# Shaping a nanobody interface against Cgi121

The starting design is a nanobody modelled against Cgi121, a subunit of the EKC/KEOPS complex of Schizosaccharomyces pombe.

Target: MILPLFPETQVHVFVYENVSNCAAIHEQLISQNPIYDYAFLDAATILYKKQVYSAIIRALEDRRDEQMKTKTIHSEVILSLSPKTEISSAFRQFSMTKKSKNIVVVKIDSKLTEEEEFERLDKLVEGNRVEFSDEELQKLIDFKVLKKNYKLDPSTLENPLASILSSIALRGYS

Starting binder: QVQLVESGGGLVQAGGSLRLSCAASGRTFSDYTMAWFRRAPGKEREFVAAITPSGDSTFYTDSVKGRFTISRDHAKNTVSLQMNSLRPEDTAVYYCAAESYDFGTPSEYDYWGQGTRVTVSA

The predicted pose of the binder on its target:
Amino acid sequence: MILPLFPETQVHVFVYENVSNCAAIHEQLISQNPIYDYAFLDAATILYKKQVYSAIIRALEDRRDEQMKTKTIHSEVILSLSPKTEISSAFRQFSMTKKSKNIVVVKIDSKLTEEEEFERLDKLVEGNRVEFSDEELQKLIDFKVLKKNYKLDPSTLENPLASILSSIALRGYS
Amino acid sequence: QVQLVESGGGLVQAGGSLRLSCAASGRTFSDYTMAWFRRAPGKEREFVAAITPSGDSTFYTDSVKGRFTISRDHAKNTVSLQMNSLRPEDTAVYYCAAESYDFGTPSEYDYWGQGTRVTVSA
Repeated sequence: MILPLFPETQVHVFVYENVSNCAAIHEQLISQNPIYDYAFLDAATILYKKQVYSAIIRALEDRRDEQMKTKTIHSEVILSLSPKTEISSAFRQFSMTKKSKNIVVVKIDSKLTEEEEFERLDKLVEGNRVEFSDEELQKLIDFKVLKKNYKLDPSTLENPLASILSSIALRGYS
Repeated sequence: QVQLVESGGGLVQAGGSLRLSCAASGRTFSDYTMAWFRRAPGKEREFVAAITPSGDSTFYTDSVKGRFTISRDHAKNTVSLQMNSLRPEDTAVYYCAAESYDFGTPSEYDYWGQGTRVTVSA
């Protein structure tokens, strides 16, 4: 996929459910295996496609403007999901952990088609790919986690999208 | 920023043991994934072991599993590598490294010590 504001940047997003090897993936991340150069998100924290796209756009804008706070675009996507600027909090809240069951995987600056990237990723993830859609994401979300991460109250839980997107867009202006 | 200082290297005979220590100074040791890497003469630096910020998880390269143990002490801001059953192929300069985040991306160790030499004689 190509975002209109970033025509030279190919992005792919995949969703996996029932992942059995998050611990093994985490081990590869810790040991700096470059084959695993993706952003691995816990799907329990993602309710909307627009949530992910907004974080990607924010990360790409910060890269363009030389304002990235982390060393790679994938780590910057994880930071950009957070309403706060504190880096370690963002990763604790949104990253896949060894205990995650469902994941969202983002690849930025891909040189591959979606199908080619999927074939590569599918060798790394032991789980079932599902569509990257609001319908599928809503089956995987943990609303207690979402409420905590974005400090949503009962009134915003009926339509949390605007509150979540504002949190992403306004990070650093509070 | 974090400064890392390794100690405990030296000469040891094969089958022996050494304990490496890494003292960390700086503001948030408890937030860091800590790791040991090593570089043998003429080779690229390679991952040896890592421990998460909480200490809940440890990771080892295959050639050291069962022989090396990484641990951390939050009160002393230290990370240790207990190396047992040492082999000549473990001869290397050992580096302590720190990454301030536990990511869903490949780790980017931002801070490095200067290294401590371990020589294992046959």

Numbering runs sequentially along each chain, without an antibody scheme. All structures and outcomes here are computed, not measured.

The binder's third hypervariable loop, CDR3, supplies most of the interface. Its Tyr101 and Phe103 lie against target Phe91, while its Gly104 and Ser107 make main-chain hydrogen bonds with target Phe40 and Leu29. Outside this loop, binder Phe47 and Phe59 cover target Ile30. Each variant is built on the current lead, initially this design.

## Variant 1

The binder takes tryptophan in place of both Pro53 and Phe59, in CDR2. Pro53 has no steady contact, whereas Phe59 rests on target His26, Glu27 and Ile30.

The variant comes out far behind in the prediction. It has no reliable pose, so contacts cannot show which swap is responsible.

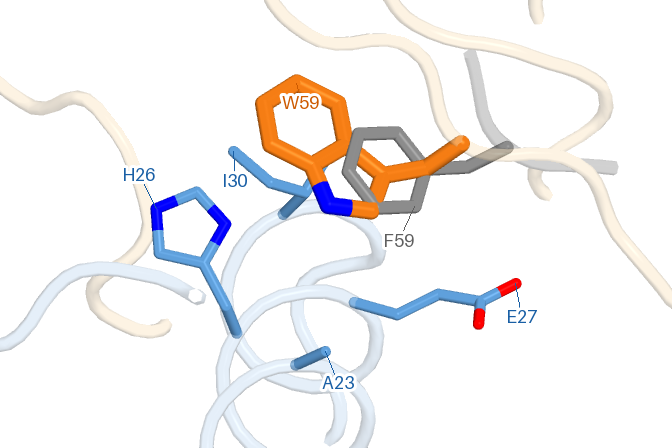
Tryptophan (orange) in place of binder Phe59 (gray), with target His26, Glu27 and Ile30 (blue). In every panel, a dashed line is a polar contact in that particular model; the text counts only contacts that most of the models share.

## Variant 2

Tryptophan in place of Pro53 now accompanies aspartate in place of Glu108, which leans on target Lys71.

The pair is predicted to be very harmful, and the binder's placement is uncertain. Aspartate keeps the charge with less reach, but its own effect is unresolved.

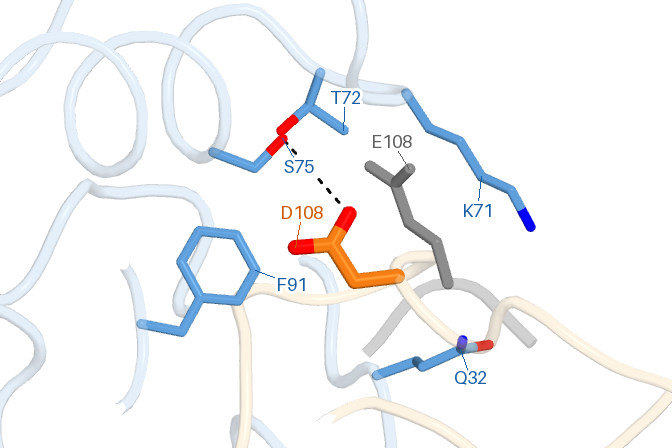
Aspartate in place of binder Glu108, with target Lys71, Thr72 and Ser75.

## Variant 3

Leucine in place of Thr33, a CDR1 residue grazing target Ile30, joins tryptophan in place of Pro53.

The prediction puts this far behind the starting design, again without a dependable pose. Trp53 is common to these three variants, but never appears alone.

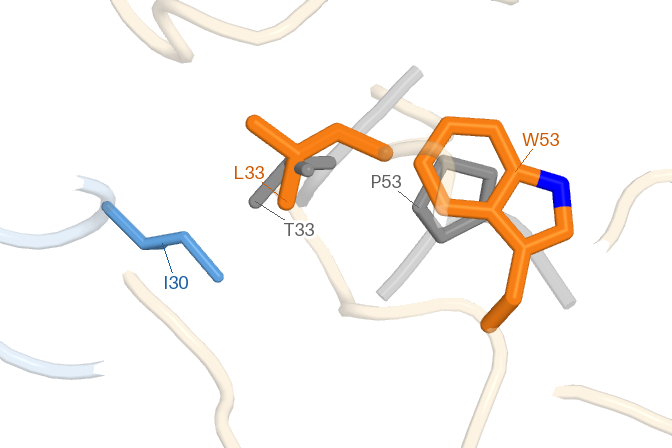
Leucine and tryptophan in place of binder Thr33 and Pro53, with target Ile30.

## Variant 4

Phenylalanine in place of Arg27 and aspartate in place of Pro53 alter positions without steady contacts. With them come aspartate in place of Ser57, threonine in place of Ser107 and glutamine in place of Glu108. Ser57 hydrogen-bonds to target Lys98, Ser107 meets target Leu29, Ile30 and Gln32, and Glu108 touches target Lys71.

This variant comes out ahead in the prediction and becomes the current lead. Asp57 forms a salt bridge with target Lys98, a plausible contributor, though no swap is isolated. Thr107 preserves serine's contacts, Gln108 adds target Thr72, Asp53 brushes target Arg92, and Phe27 stays unengaged.

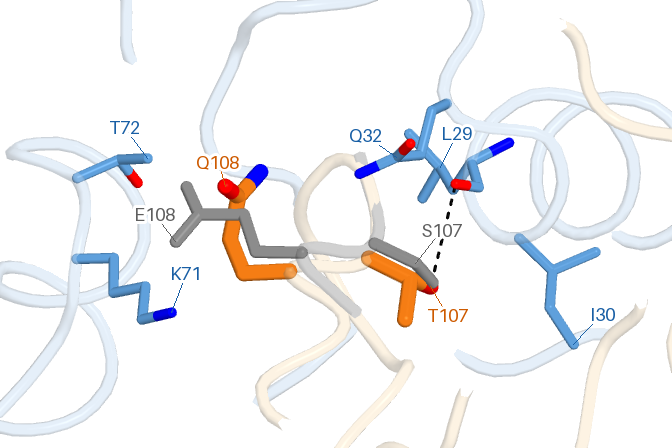
Threonine and glutamine in place of binder Ser107 and Glu108, with target Leu29, Ile30 and Lys71.

## Variant 5

The swaps are arginine in place of the unengaged Phe27, tryptophan in place of Asp53 near target Arg92, and glutamate in place of Gln108, which touches target Lys71 and Thr72.

Together they are predicted to be very harmful. No trustworthy pose emerges to explain why.

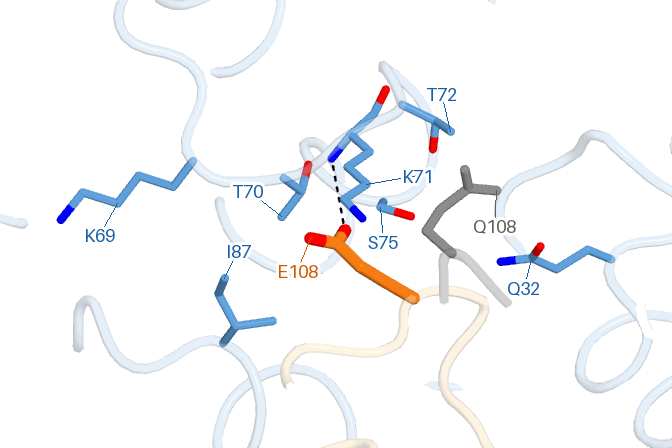
Glutamate in place of binder Gln108, with target Lys71, Thr72 and Ser75.

## Variant 6

CDR3 receives tryptophan in place of Asp102, methionine in place of Phe103, histidine in place of Thr105 and asparagine in place of Pro106. Asp102 skims target His26 and Ile30, and Phe103 covers target Phe91 and Arg92. Thr105 sits against target Ala39, His74 and Ser75, and Pro106 against target Leu29, Tyr36 and Asp37.

The variant falls far behind in the prediction, with no convincing placement. Reshaping so much of the loop may spoil its fit.

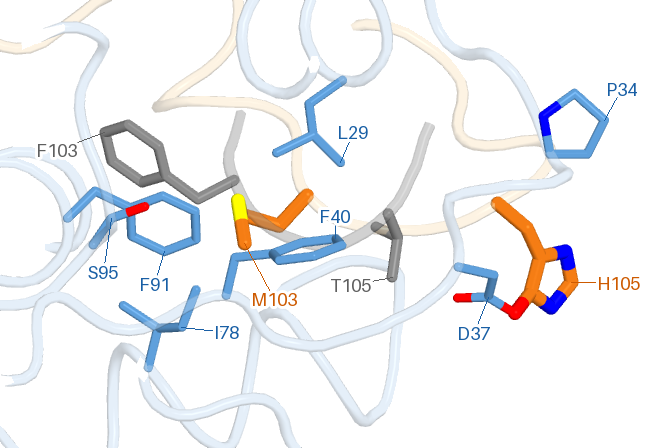
Methionine and histidine in place of binder Phe103 and Thr105, with target Phe40 and Phe91, the old binder overlaid on the new pose.

## Variant 7

This variant has glutamate in place of Asp53, near target Arg92; valine in place of Tyr101, on target Ile87 and Phe91; and phenylalanine in place of Pro106, on target Leu29, Tyr36 and Asp37. It also has asparagine in place of Tyr109, which hydrogen-bonds to target Ile30, and tryptophan in place of Asp110, which pairs with target Lys71.

The set is predicted to be very harmful. The pose is unreliable, so lost packing and charge pairing are only possible causes.

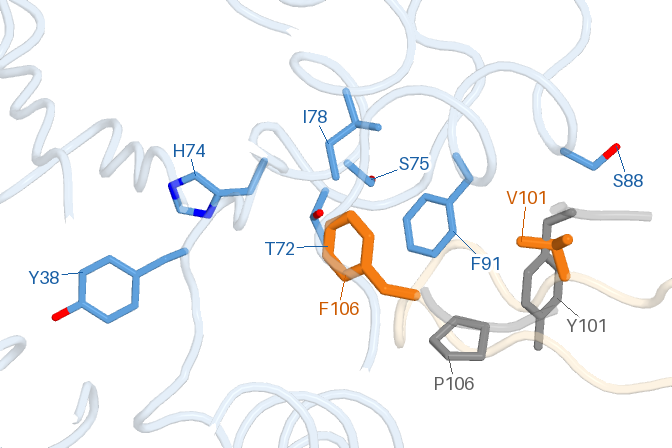
Phenylalanine and valine in place of binder Pro106 and Tyr101, with target Tyr38 and Phe91, the old binder overlaid on the new pose.

## Variant 8

CDR2 takes tryptophan in place of Asp53 and glutamate in place of Ser54. CDR3 takes alanine in place of Glu99, proline in place of Ser100 and glutamate in place of Gln108. Asp53 and Ser100 graze target Arg92 and Ser88 respectively, Gln108 touches target Lys71 and Thr72, and the others lack steady contacts.

The combination comes out far ahead in the prediction and becomes the current lead. Trp53 spreads over target Ser88, Phe91 and Arg92, and Pro100 meets target Ile87. Binder Glu54 and Asp31 both form salt bridges with target Arg92, so packing and charge complementarity along this helix probably help. Trp53 and Glu108 also occur in variant 5, suggesting that their value depends on the surrounding sequence.

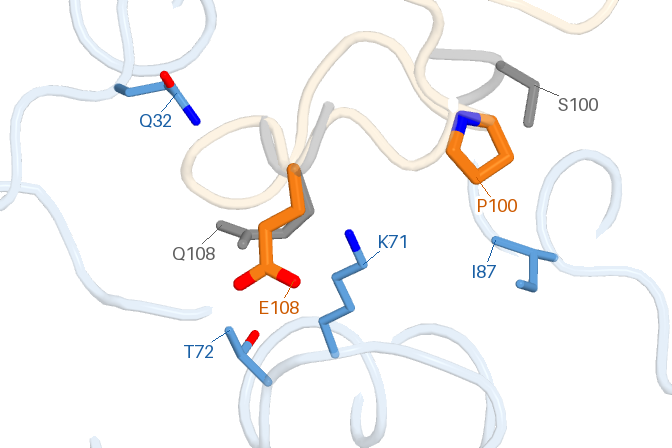
Glutamate and proline in place of binder Gln108 and Ser100, with target Lys71, Thr72 and Ile87.

## Variant 9

Histidine in place of Ala99, which has no steady contact, accompanies serine in place of Pro100, which rests on target Ile87.

In the prediction, this lands far behind. Ser100 only brushes target Ser88, and binder Asp102 loses its hydrogen bond to target His26. His99 finds no partner, but its bulk might disturb the loop's base.

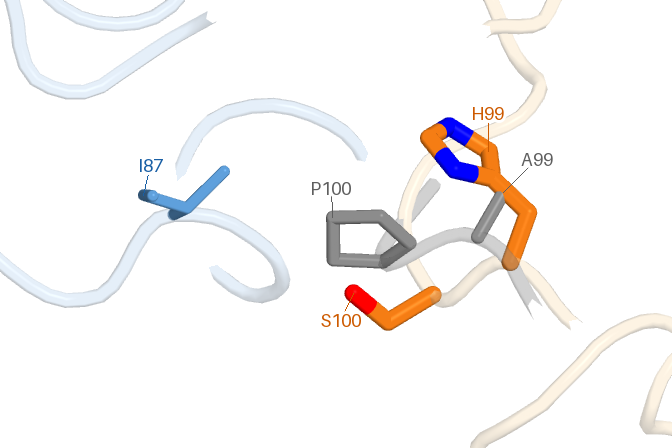
Serine and histidine in place of binder Pro100 and Ala99, with target Ile87.

## Variant 10

The swaps are serine in place of Asp102, glycine in place of Pro106, aspartate in place of Glu108 and glutamine in place of Asp110. Asp102 bonds to target His26, Pro106 fits against target Leu29, Tyr36 and Asp37, and the other two engage target Lys71.

These are predicted to be very harmful. Ser102 reaches target Phe91 and Asp108 bonds to the target Lys71 backbone, but Gly106 hardly makes contact and Gln110 gives up a salt bridge. Those losses probably outweigh the gains.

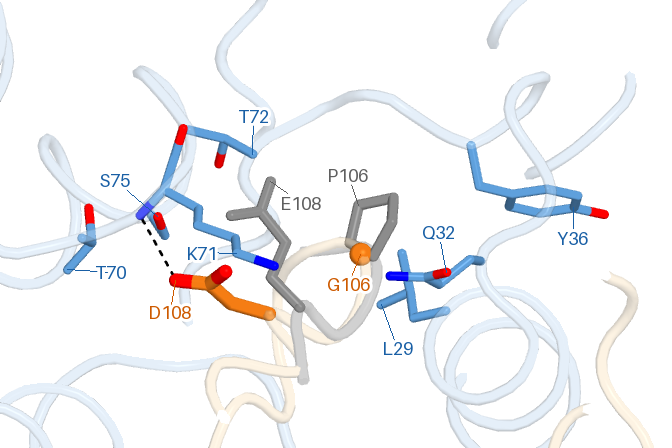
Aspartate and glycine in place of binder Glu108 and Pro106, with target Leu29, Tyr36 and Lys71.

## Variant 11

Proline in place of Thr33 comes with serine in place of Pro100. The old residues lie against target Ile30 and Ile87, respectively.

The variant comes out far behind in the prediction. Both contacts become glancing, and moving a rigid proline between loops may also alter their shapes.

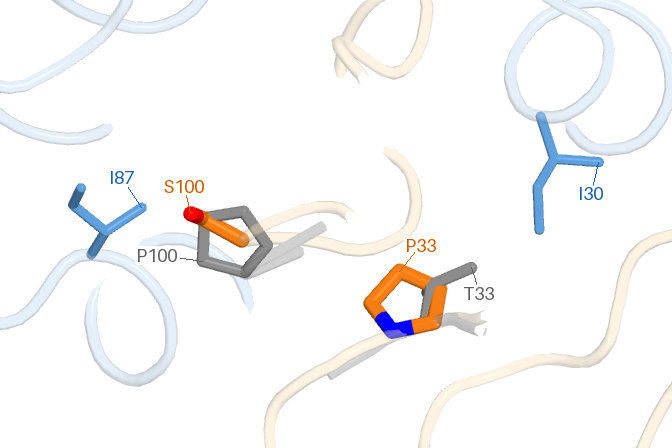
Serine and proline in place of binder Pro100 and Thr33, with target Ile30 and Ile87.

## Variant 12

Three swaps change residues touching the target's Ile87–Arg92 helix: tyrosine in place of Trp53, serine in place of Pro100 and tryptophan in place of Tyr101. Alongside are methionine in place of Phe103, which touches target His26, Leu29 and Met96–Lys98, and valine in place of Thr107, whose backbone bonds to target Leu29 and Gln32.

The set is predicted to be helpful and becomes the current lead. Val107 keeps those bonds and adds nonpolar packing against target Leu29 and Ile30, while Trp101 spans target Ser88 and Phe91. Tyr53 rests on target Arg92, which also bonds to the Ser100 backbone. These contacts may offset the smaller footprint of Met103, on target Ser95. Pro100 thus appears dispensable in this setting.

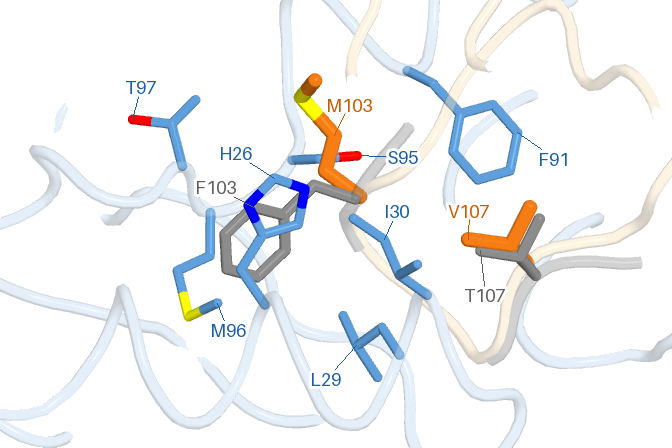
Methionine and valine in place of binder Phe103 and Thr107, with target Leu29, Ile30 and Ser95.

## Variant 13

The binder takes valine in place of Trp101, leucine in place of Asp102 and histidine in place of Tyr109. Trp101 covers target Ser88 and Phe91, while Asp102 and Tyr109 hydrogen-bond to target His26 and Ile30, respectively.

The prediction leaves this variant far behind. Val101 retains only target Phe91, Leu102 makes faint contacts, and the His109 backbone bonds to target Lys71. Reduced packing and the loss of the original hydrogen bonds are likely costs.

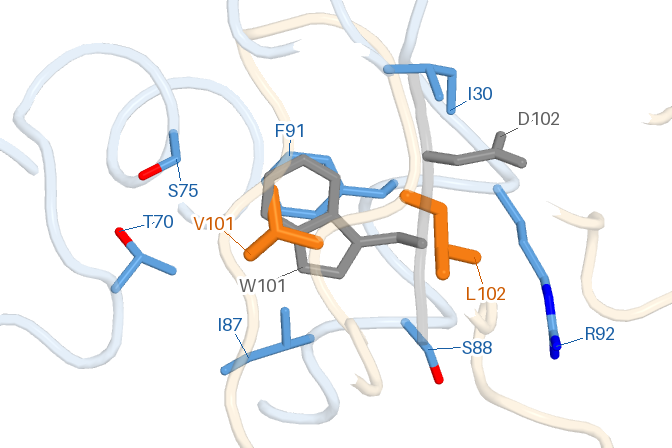
Valine and leucine in place of binder Trp101 and Asp102, with target Ile30, Ser88 and Phe91.

## Variant 14

The single swap is alanine in place of Pro106, which nestles among target Leu29, Gln32, Tyr36 and Asp37.

It is predicted to be harmful. Ala106 merely grazes target Leu29 and Gln32, and binder Val107 loses its packing against target Leu29. Contacts gained elsewhere do not compensate, suggesting that the proline ring both fills this site and steadies the loop.

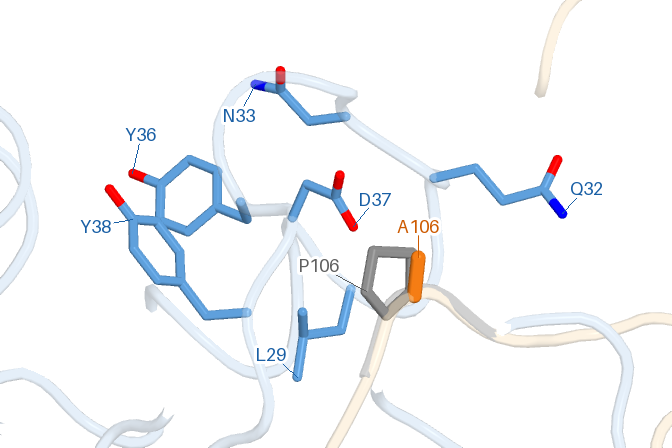
Alanine in place of binder Pro106, with target Leu29, Gln32, Tyr36 and Asp37.

## What Cgi121 wants from a binder

The best design is variant 12, built through variants 4 and 8. It comes out far ahead of the start in the prediction, with a confidently modelled interface.

Final binder: QVQLVESGGGLVQAGGSLRLSCAASGFTFSDYTMAWFRRAPGKEREFVAAITYEGDDTFYTDSVKGRFTISRDHAKNTVSLQMNSLRPEDTAVYYCAAASWDMGTPVEYDYWGQGTRVTVSA

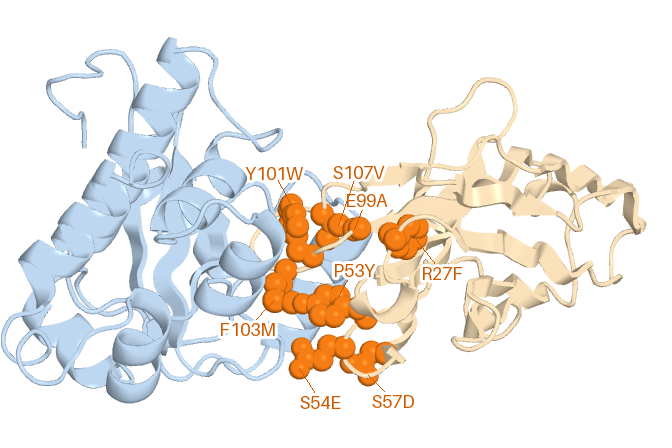
The final complex, with the target pale blue, the binder pale orange and side chains that differ from the start as orange spheres.

The predictions favor a closely fitting CDR3. Proline at binder position 106 has the only support from an isolated swap. Around it, Gly104 and the small, nonpolar Val107 pair with the target backbone, and compact Thr105 sits against target Ala39, His74 and Ser75.

Other preferences are inferred from combined swaps. They include aromatic residues at binder positions 53 and 101 against the target's Ser88–Arg92 stretch, and acidic residues at 57 and 108 facing target Lys98 and Lys71. Binder Asp102 and Tyr109 supply hydrogen bonds to the target's His26–Ile30 helix, which binder Phe47 and Phe59 cover.

The predictions discourage replacing Pro106, shrinking position 101 to valine, or removing several of CDR3's polar contacts together. A large ring at position 53 is favored only in designs that also carry Glu54 and Ala99, so it is best judged together with the residues around it.